A glutamine sits at the heart of our site, on a helix with acidic residues to one side of it and hydrophobic ones to the other. It belongs to a helix-turn-helix domain-containing protein from Brevibacillus.

Here is that target: MNLLTLVKRAQNNDESAMVEIIERFEPKIRKSLKFTDIGVRDDIHQEIIFRMIKAVKSYKLPKKSN

And here is our starting antibody Fv: VH: EVQLVESGGGLVQPGGSLRLSCAASGYTSNNYYIHWVRQAPGKGLEWIGGIDLTDRNTIFSPKFKGRFTISADTSKNTAYLQMNSLRAEDTAVYYCARSGYLPSFIYWGQGTLVTVSS VL: DIQMTQSPSSLSASVGDRVTITCRASSSVDMFRLHWYQQKPGKAPKLLIYSTRIPASGVPSRFSGSRSGTDFTLTISSLQPEDFATYYCQQGEDDNGPVTFGQGTKVEIK

The two are predicted to dock like this:
């Protein structure tokens, strides 16, 4: 399923769509956190998850797919 | 390193008052809540409430509204729990904990014991 | 108010056993806002699993979490001596709270 379709579903309170969006980015998130101090890594990770959820909810979808 | 240090616990008589302090240090985030969680001897965790140190916005468990209040001194990065009209059932270890946005409690203090006894 | 009911309240198990602890929500809970804690006697709770499935830093791979409907599950695949503790689930209704803990599950050595 493409990302825009997932975002549309997540904006309509489909929790499984939101979970799939976050999980698609998790490997990149984990890689970017690799060199952060372990004492704050979980805090930063949770902030990223929160901000992604807010960004998905606020994303302005294209009016037409063409 | 993030640290939370509670202080102000002790022995107090029923009907008395006590103010607990939670001093936070070790990070520069401006958007976090300090929460109070208590645990009576041999019992589970009870959330009391939380306060955003940046704007002093508070949220409370409905169970604790009235007798307990939460405040903060942003310049000292410190949250307070004011407890009034204390009863024996308020005897507990009182923890402060920091939450982010999900909210989960990553950082905890070591707790301060409050004993309400004649 | 959302209530979190843990089961069992206590259990006895041997090293190497598979242990399952369940936390049932009284109404729908966002799986990103459901978390698990481990607490040993005389110590503050320690975050174990956050957002249902994500292990906190340093948490061994034997700990995992899952959801089925309103039931959230913590699993310890092979219990170790250091895992004898009390476990709590916790949910948040909003970004800052309100927050509710389950009543706890004590895991004891058999």
């Amino acid at each position: 399923m493409n990302l825009l379709t997932l975002v549309k579903r997540a904006q309509n309170n489909d929790e499984s769509a939101m979970v799939e969006i976050i999980e698609r980015f998790e490997p990149k998130i984990r890689k970017s956190l690799k060199f952060t101090d372990i004492g704050v890594r979980d805090d930063i990770h949770q902030e990223i998850i929160f901000r992604m959820i807010k960004a998905v909810k606020s994303y302005k979808l294209p009016k037409k797919s063409n | 390193e993030v640290q939370l240090v509670e202080s102000g616990g002790g022995l107090v008589q029923p009907g008395g008052s006590l103010r607990l302090s939670c001093a936070a240090s070790g990070y520069t985030s401006n958007n976090y809540y300090i929460h109070w969680v208590r645990q009576a001897p041999g019992k589970g965790l009870e959330w009391i409430g939380g306060i955003d140190l940046t704007d002093r916005n508070t949220i409370f468990s409905p169970k604790f509204k009235g007798r307990f209040t939460i405040s903060a001194d942003t310049s000292k990065n410190t949250a307070y729990l004011q407890m009034n009209s204390l009863r024996a059932e308020d005897t507990a270890v009182y923890y402060c904990a920091r939450s982010g946005y999900l909210p989960s409690f990553i950082y905890w203090g070591q707790g301060t014991l409050v004993t309400v006894s004649s | 108010d959302i209530q979190m009911t843990q089961s069992p309240s206590s259990l006895s198990a041997s090293v190497g056993d598979r242990v399952t602890i369940t936390c049932r929500a009284s109404s729908s809970v966002d799986m990103f806002r459901l978390h698990w804690y481990q607490q040993k006697p005389g110590k503050a709770p320690k975050l174990l699993i956050y957002s249902t499935r994500i292990p906190a830093s340093g948490v061994p791979s034997r700990f995992s979490g899952s959801r089925s409907g309103t039931d959230f599950t913590l699993t310890i695949s092979s219990l170790q001596p250091e895992d004898f503790a009390t476990y709590y689930c916790q949910q948040g209704e909003d970004d800052n709270g309100p927050v509710t803990f389950g009543q706890g599950t004590k895991v004891e050595i058999k």

Every structure and binding effect that follows is computed, not measured. Numbering runs sequentially along each chain, and antibody residues carry the label VH or VL.

Our glutamine, Q46, meets CDR-H3, as do the target's acidic D42 and D43 and hydrophobic I49 and F50. CDR-L1 reaches toward target E15. Each mutant is built on the best design so far, which we call the baseline.

Per the model, VL Y50Q with VL S57I probably lowers affinity. The framework tyrosine hydrogen-bonds to target H45, and the serine to target D42. The mutant cannot be placed reliably, but losing a ring and both hydroxyls is a plausible cause.

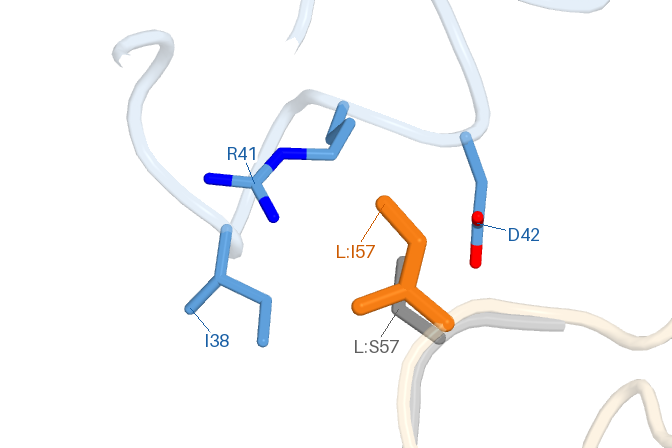
VL S57I overlaid on the baseline pose near target I38, R41 and D42, with the old side chain gray, the new orange and the target blue. Throughout, dashed lines are the polar contacts of just the one model drawn; the description keeps to bonds found in a majority of the models.

From what the model says, combining VH I106M, VH Y107L and VL D95G likely has little effect on binding. Methionine keeps isoleucine's contacts with target D42, D43 and Q46. The hydrogen bond to target G39 and salt bridge to target K54 disappear, suggesting neither is essential. With no gain, we keep the baseline.

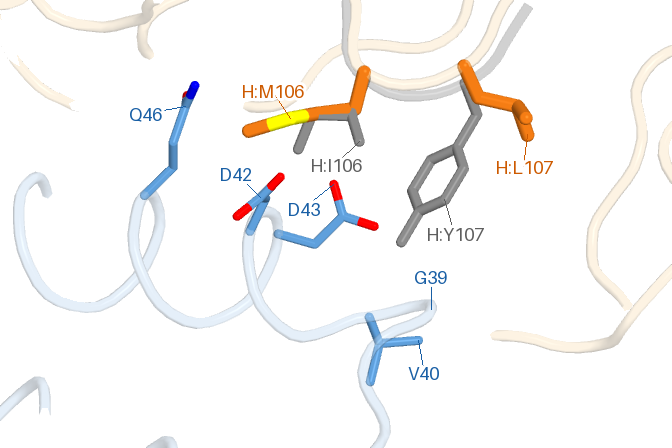
VH I106M and Y107L beside target G39, D42, D43 and Q46.

If the binder acquires VH R98W, VL D30K and VL R53Q, we expect a less stable complex. The lysine removes a negative charge near target E15, but the departing arginines form salt bridges to target D43 and E23. Their loss may dominate, though the new geometry is uncertain.

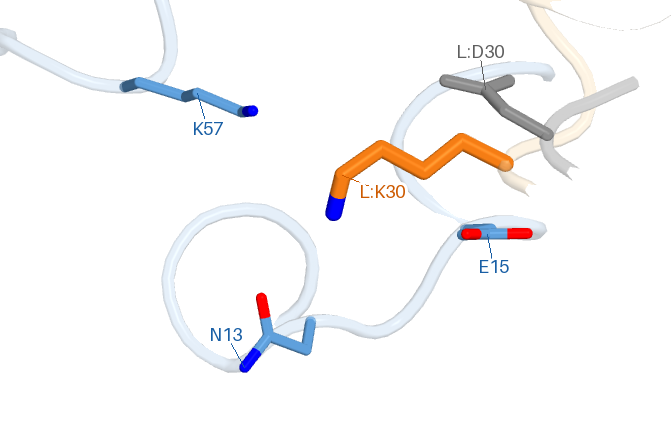
VL D30K with target N13, E15 and K57.

With VH S104G and VL I54G applied, predicted binding is greatly reduced. In the baseline, the serine hydrogen-bonds to target Q46 and the isoleucine rests against target H45. No dependable pose emerges, but glycine offers neither side chain and may loosen both loops.

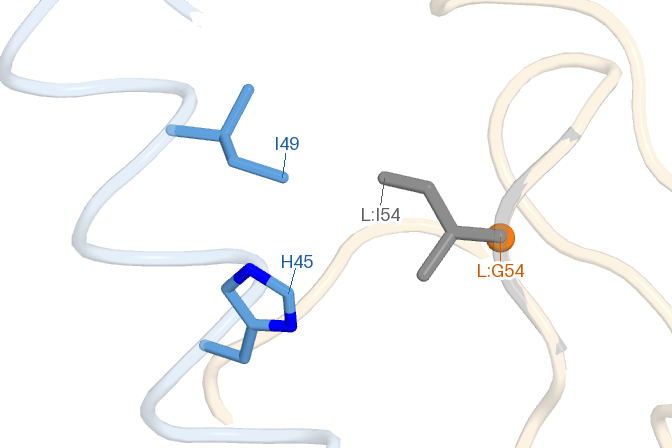
VL I54G overlaid on the baseline pose, near target H45 and I49.

VH R98E with VL I54L, compared with the baseline, is predicted to reduce affinity. Leucine is a mild change beside target H45, whereas glutamate puts an acid where arginine pairs with target D43. Repulsion is my suspicion, without a trustworthy structure to confirm it.

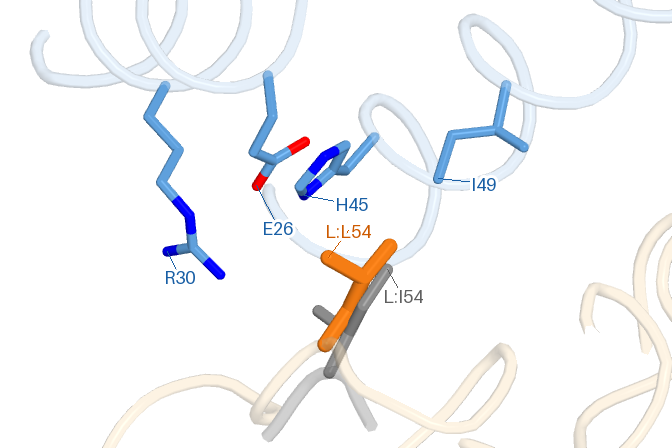
VL I54L among target E26, R30, H45 and I49.

Per the model, the combination of VH L102M, VH Y107W and VL R53H probably lowers affinity. The original residues meet the target's hydrophobic patch, G39 and E23, respectively. The new contacts are unresolved, but histidine, shorter and mostly neutral, seems a poor substitute in a salt bridge.

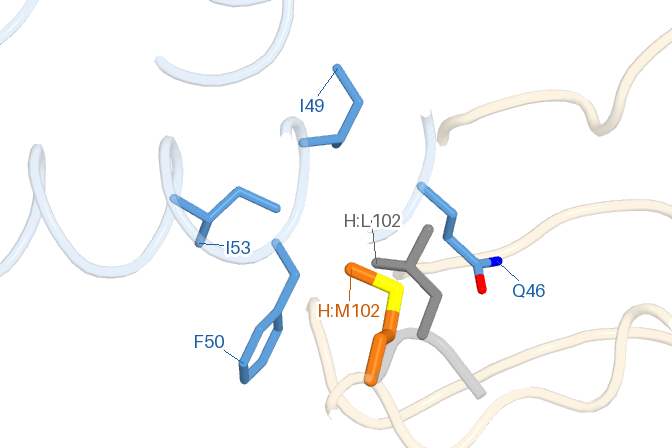
VL-adjacent VH L102M facing target Q46, I49, F50 and I53.

The model says that VH R98L, L102F and S104K together likely diminish binding severely. They remove the partner of target D43 and add bulk around target Q46, where the small serine makes its hydrogen bond. With the placement unsettled, we cannot apportion blame.

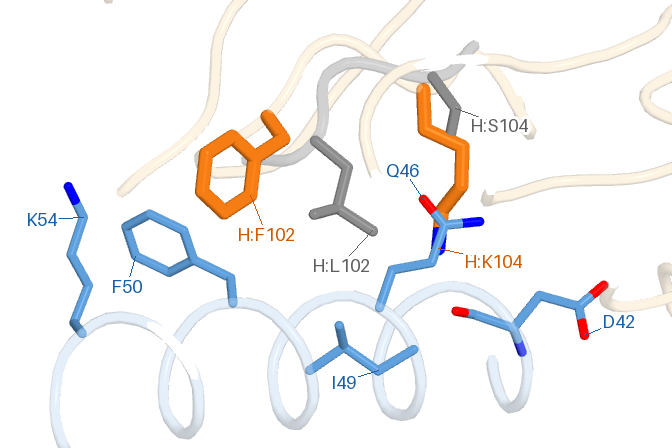
VH L102F and S104K overlaid on the baseline pose, near target D42, Q46 and F50.

Give the binder VL Y50T and VL D95F, and the modelled complex is far less stable. Its arrangement is unclear. The aspartate's bridge to target K54 already looks dispensable, so threonine may fail to replace the ring against target D42 and Q46, or the new phenylalanine may fit badly.

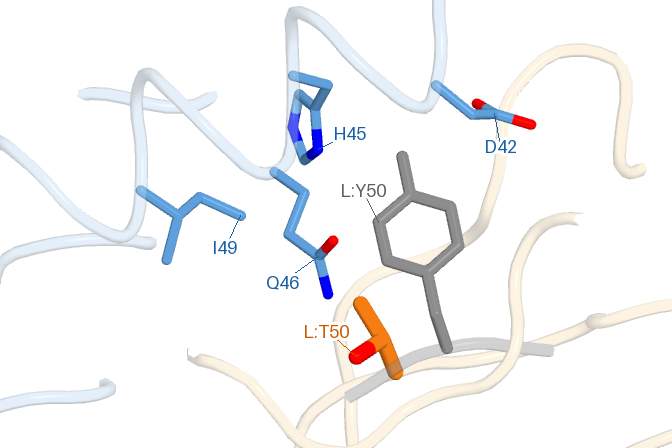
VL Y50T beside target D42, H45, Q46 and I49.

With VH I106Y, VL V29I and VL R53S applied, computed binding drops sharply. VL V29 has no lasting target contact to lose. Tyrosine could crowd isoleucine's place against target D42, D43 and Q46, and serine cannot form the salt bridge to target E23, but we lack a reliable pose to check.

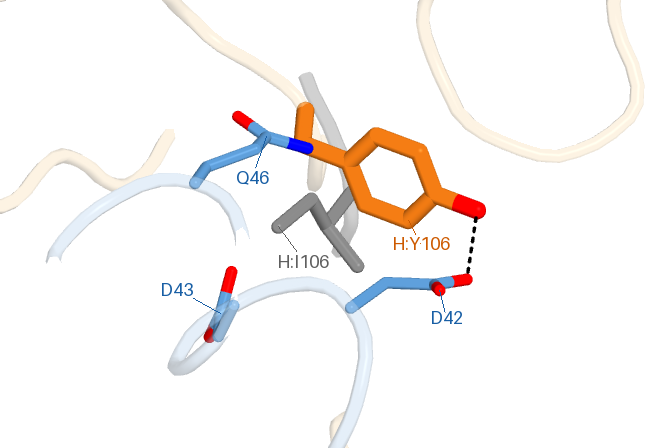
VH I106Y with target D42, D43 and Q46.

VH L102F with VL P55L and VL D95S, compared with our still unchanged baseline, is predicted to enhance affinity. Phenylalanine keeps leucine's contacts with target Q46, I49 and F50 and also reaches I53. The new VL leucine only grazes target R30, while the serine gives up target F50 and K54. Fuller coverage of the hydrophobic patch is an attractive explanation, although no mutation is isolated. All three enter the new baseline.

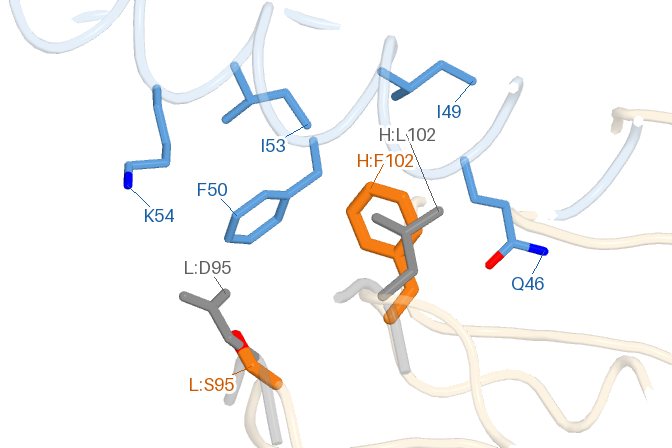
VH L102F and VL D95S near target Q46, I49, F50, I53 and K54.

Per the model, VH G100A with VL Y50V probably lowers affinity a great deal. The glycine has no persistent target contact, while the tyrosine lies across target D42, H45 and Q46. The mutant's position is uncertain; valine presumably covers too little, and alanine might also strain CDR-H3.

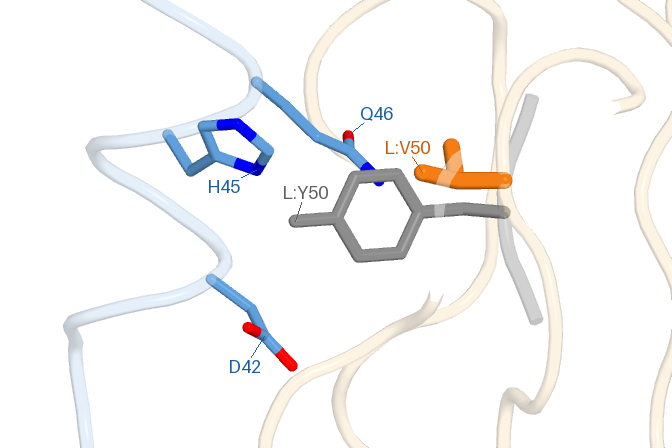
VL Y50V beside target D42, H45 and Q46.

From what the model says, VH S29F with VL A56K likely weakens binding substantially. These small residues in CDR-H1 and CDR-L2 merely brush target E47 and D42, respectively. Such light contacts do not explain the loss, and there is no firm pose to show whether the larger replacements clash.

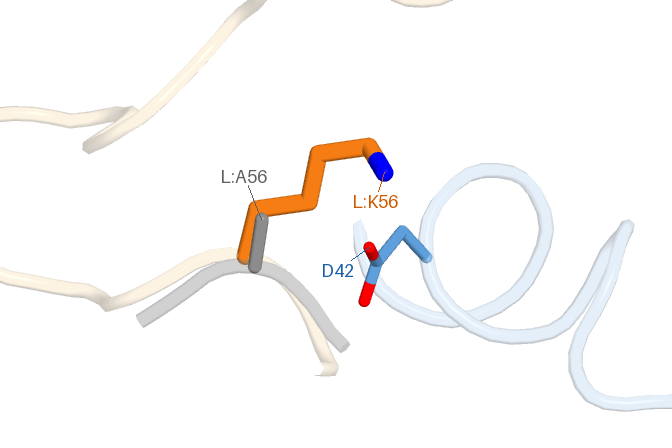
VL A56K next to target D42.

Assuming the binder acquires VH F102W, VH I106T and VL Y50A, the complex is expected to be much less stable. All three original side chains lean on target Q46. Enlarging one and shrinking the others may spoil that shared surface, though the resulting contacts are unknown.

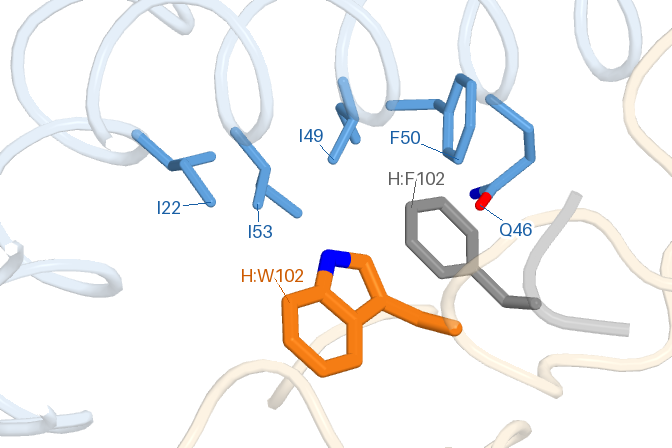
VH F102W among target I22, Q46, I49, F50 and I53.

With VH S29K, F102P and Y107R applied, predicted binding is reduced. The pose shifts. Arginine gains a salt bridge to target D43, and the VH amino terminus picks up target G39 and V40. But lysine lands near the like-charged target R51, and proline only skims target Q46 and I53. Elsewhere, VH Y101, S104 and I106 let go of target E47, Q46 and D42, respectively. The gains apparently cannot repay these losses.

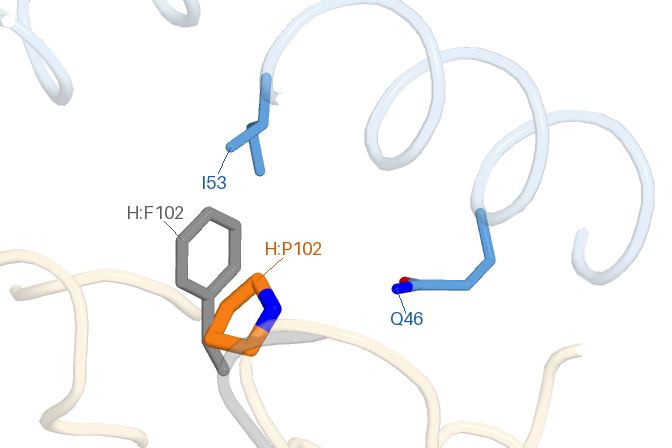
VH F102P near target Q46 and I53, with the old binder overlaid on the new pose.

VL D30S with VL M31F, compared with the baseline, is predicted to enhance affinity greatly. In CDR-L1, an aspartate close to the like-charged target E15 becomes a serine that hydrogen-bonds to it. Phenylalanine retains methionine's backbone hydrogen bond and packing with that glutamate, and adds a contact with target V19 that the baseline methionine lacks. Relieved repulsion and better hydrophobic contact may both contribute, and we carry both mutations forward.

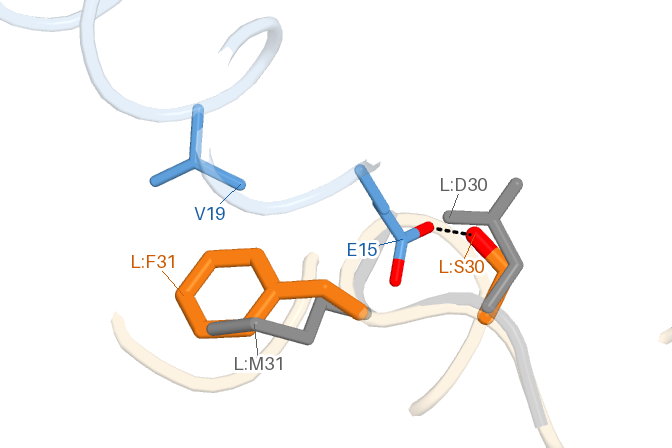
VL D30S and M31F beside target E15 and V19.

Per the model, VH G100D, F102W and Y107D together probably cut affinity steeply. The glycine and tyrosine both lie by target D43, so aspartates there could be repelled. Tryptophan may also be too large for phenylalanine's place, although no convincing pose is available.

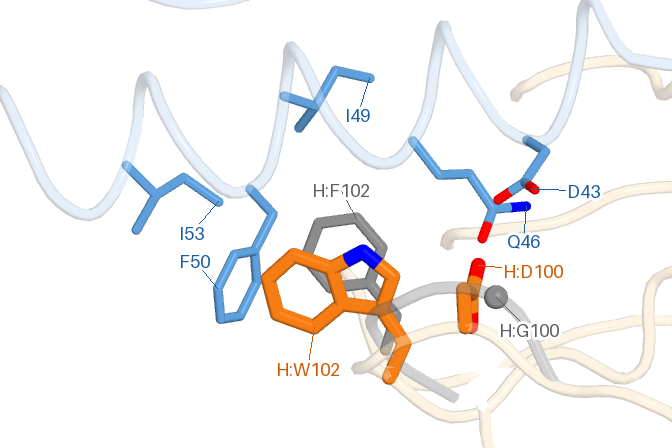
VH F102W and G100D overlaid on the baseline pose, near target D43, Q46, F50 and I53.

The model says that VH S29F, VH N30S and VL R53S likely diminish binding heavily. In this baseline, VH S29 hydrogen-bonds to target D43, VH N30 lightly meets target R51, and VL R53 pairs with target E23. The mutant's geometry is unresolved, but losing the hydrogen bond and salt bridge could account for the drop.

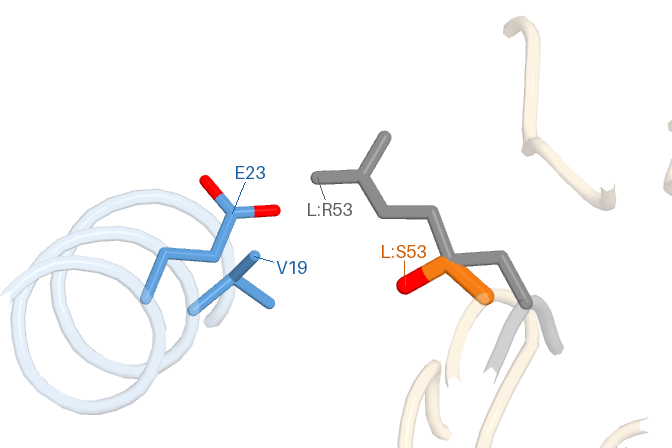
VL R53S with target V19 and E23.

Our best design therefore carries VH L102F and VL D30S, M31F, P55L and D95S. It is predicted to bind far better than the start, with moderate confidence in the modelled interface.

Here is its sequence: VH: EVQLVESGGGLVQPGGSLRLSCAASGYTSNNYYIHWVRQAPGKGLEWIGGIDLTDRNTIFSPKFKGRFTISADTSKNTAYLQMNSLRAEDTAVYYCARSGYFPSFIYWGQGTLVTVSS VL: DIQMTQSPSSLSASVGDRVTITCRASSSVSFFRLHWYQQKPGKAPKLLIYSTRILASGVPSRFSGSRSGTDFTLTISSLQPEDFATYYCQQGEDSNGPVTFGQGTKVEIK

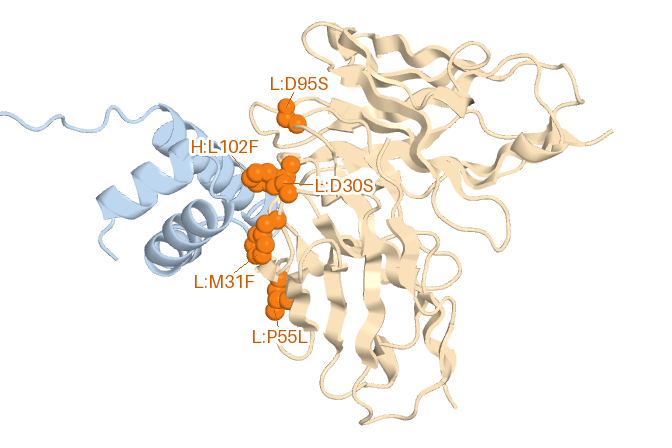
The whole final complex, target pale blue and binder pale orange, with side chains changed from the start as orange spheres.

So what does this target want? The predictions favor phenylalanine at VH 102 against target I49, F50 and I53, alongside the untested aromatics VH Y101 and VL F32. Near target E15 and V19, they favor a neutral hydrogen-bond donor at VL 30 and an aromatic at VL 31. Around target Q46, they favor keeping the tyrosine at VL 50, a small polar residue at VH 104 and an aliphatic one at VH 106, while arginines at VH 98 and VL 53 answer target D43 and E23.

Because the mutations come in groups, each preference is an inference. Still, the predictions argue against placing acids near the target's acids, shrinking VL Y50, giving up those arginines, enlarging VH S29, or putting tryptophan or proline at VH 102.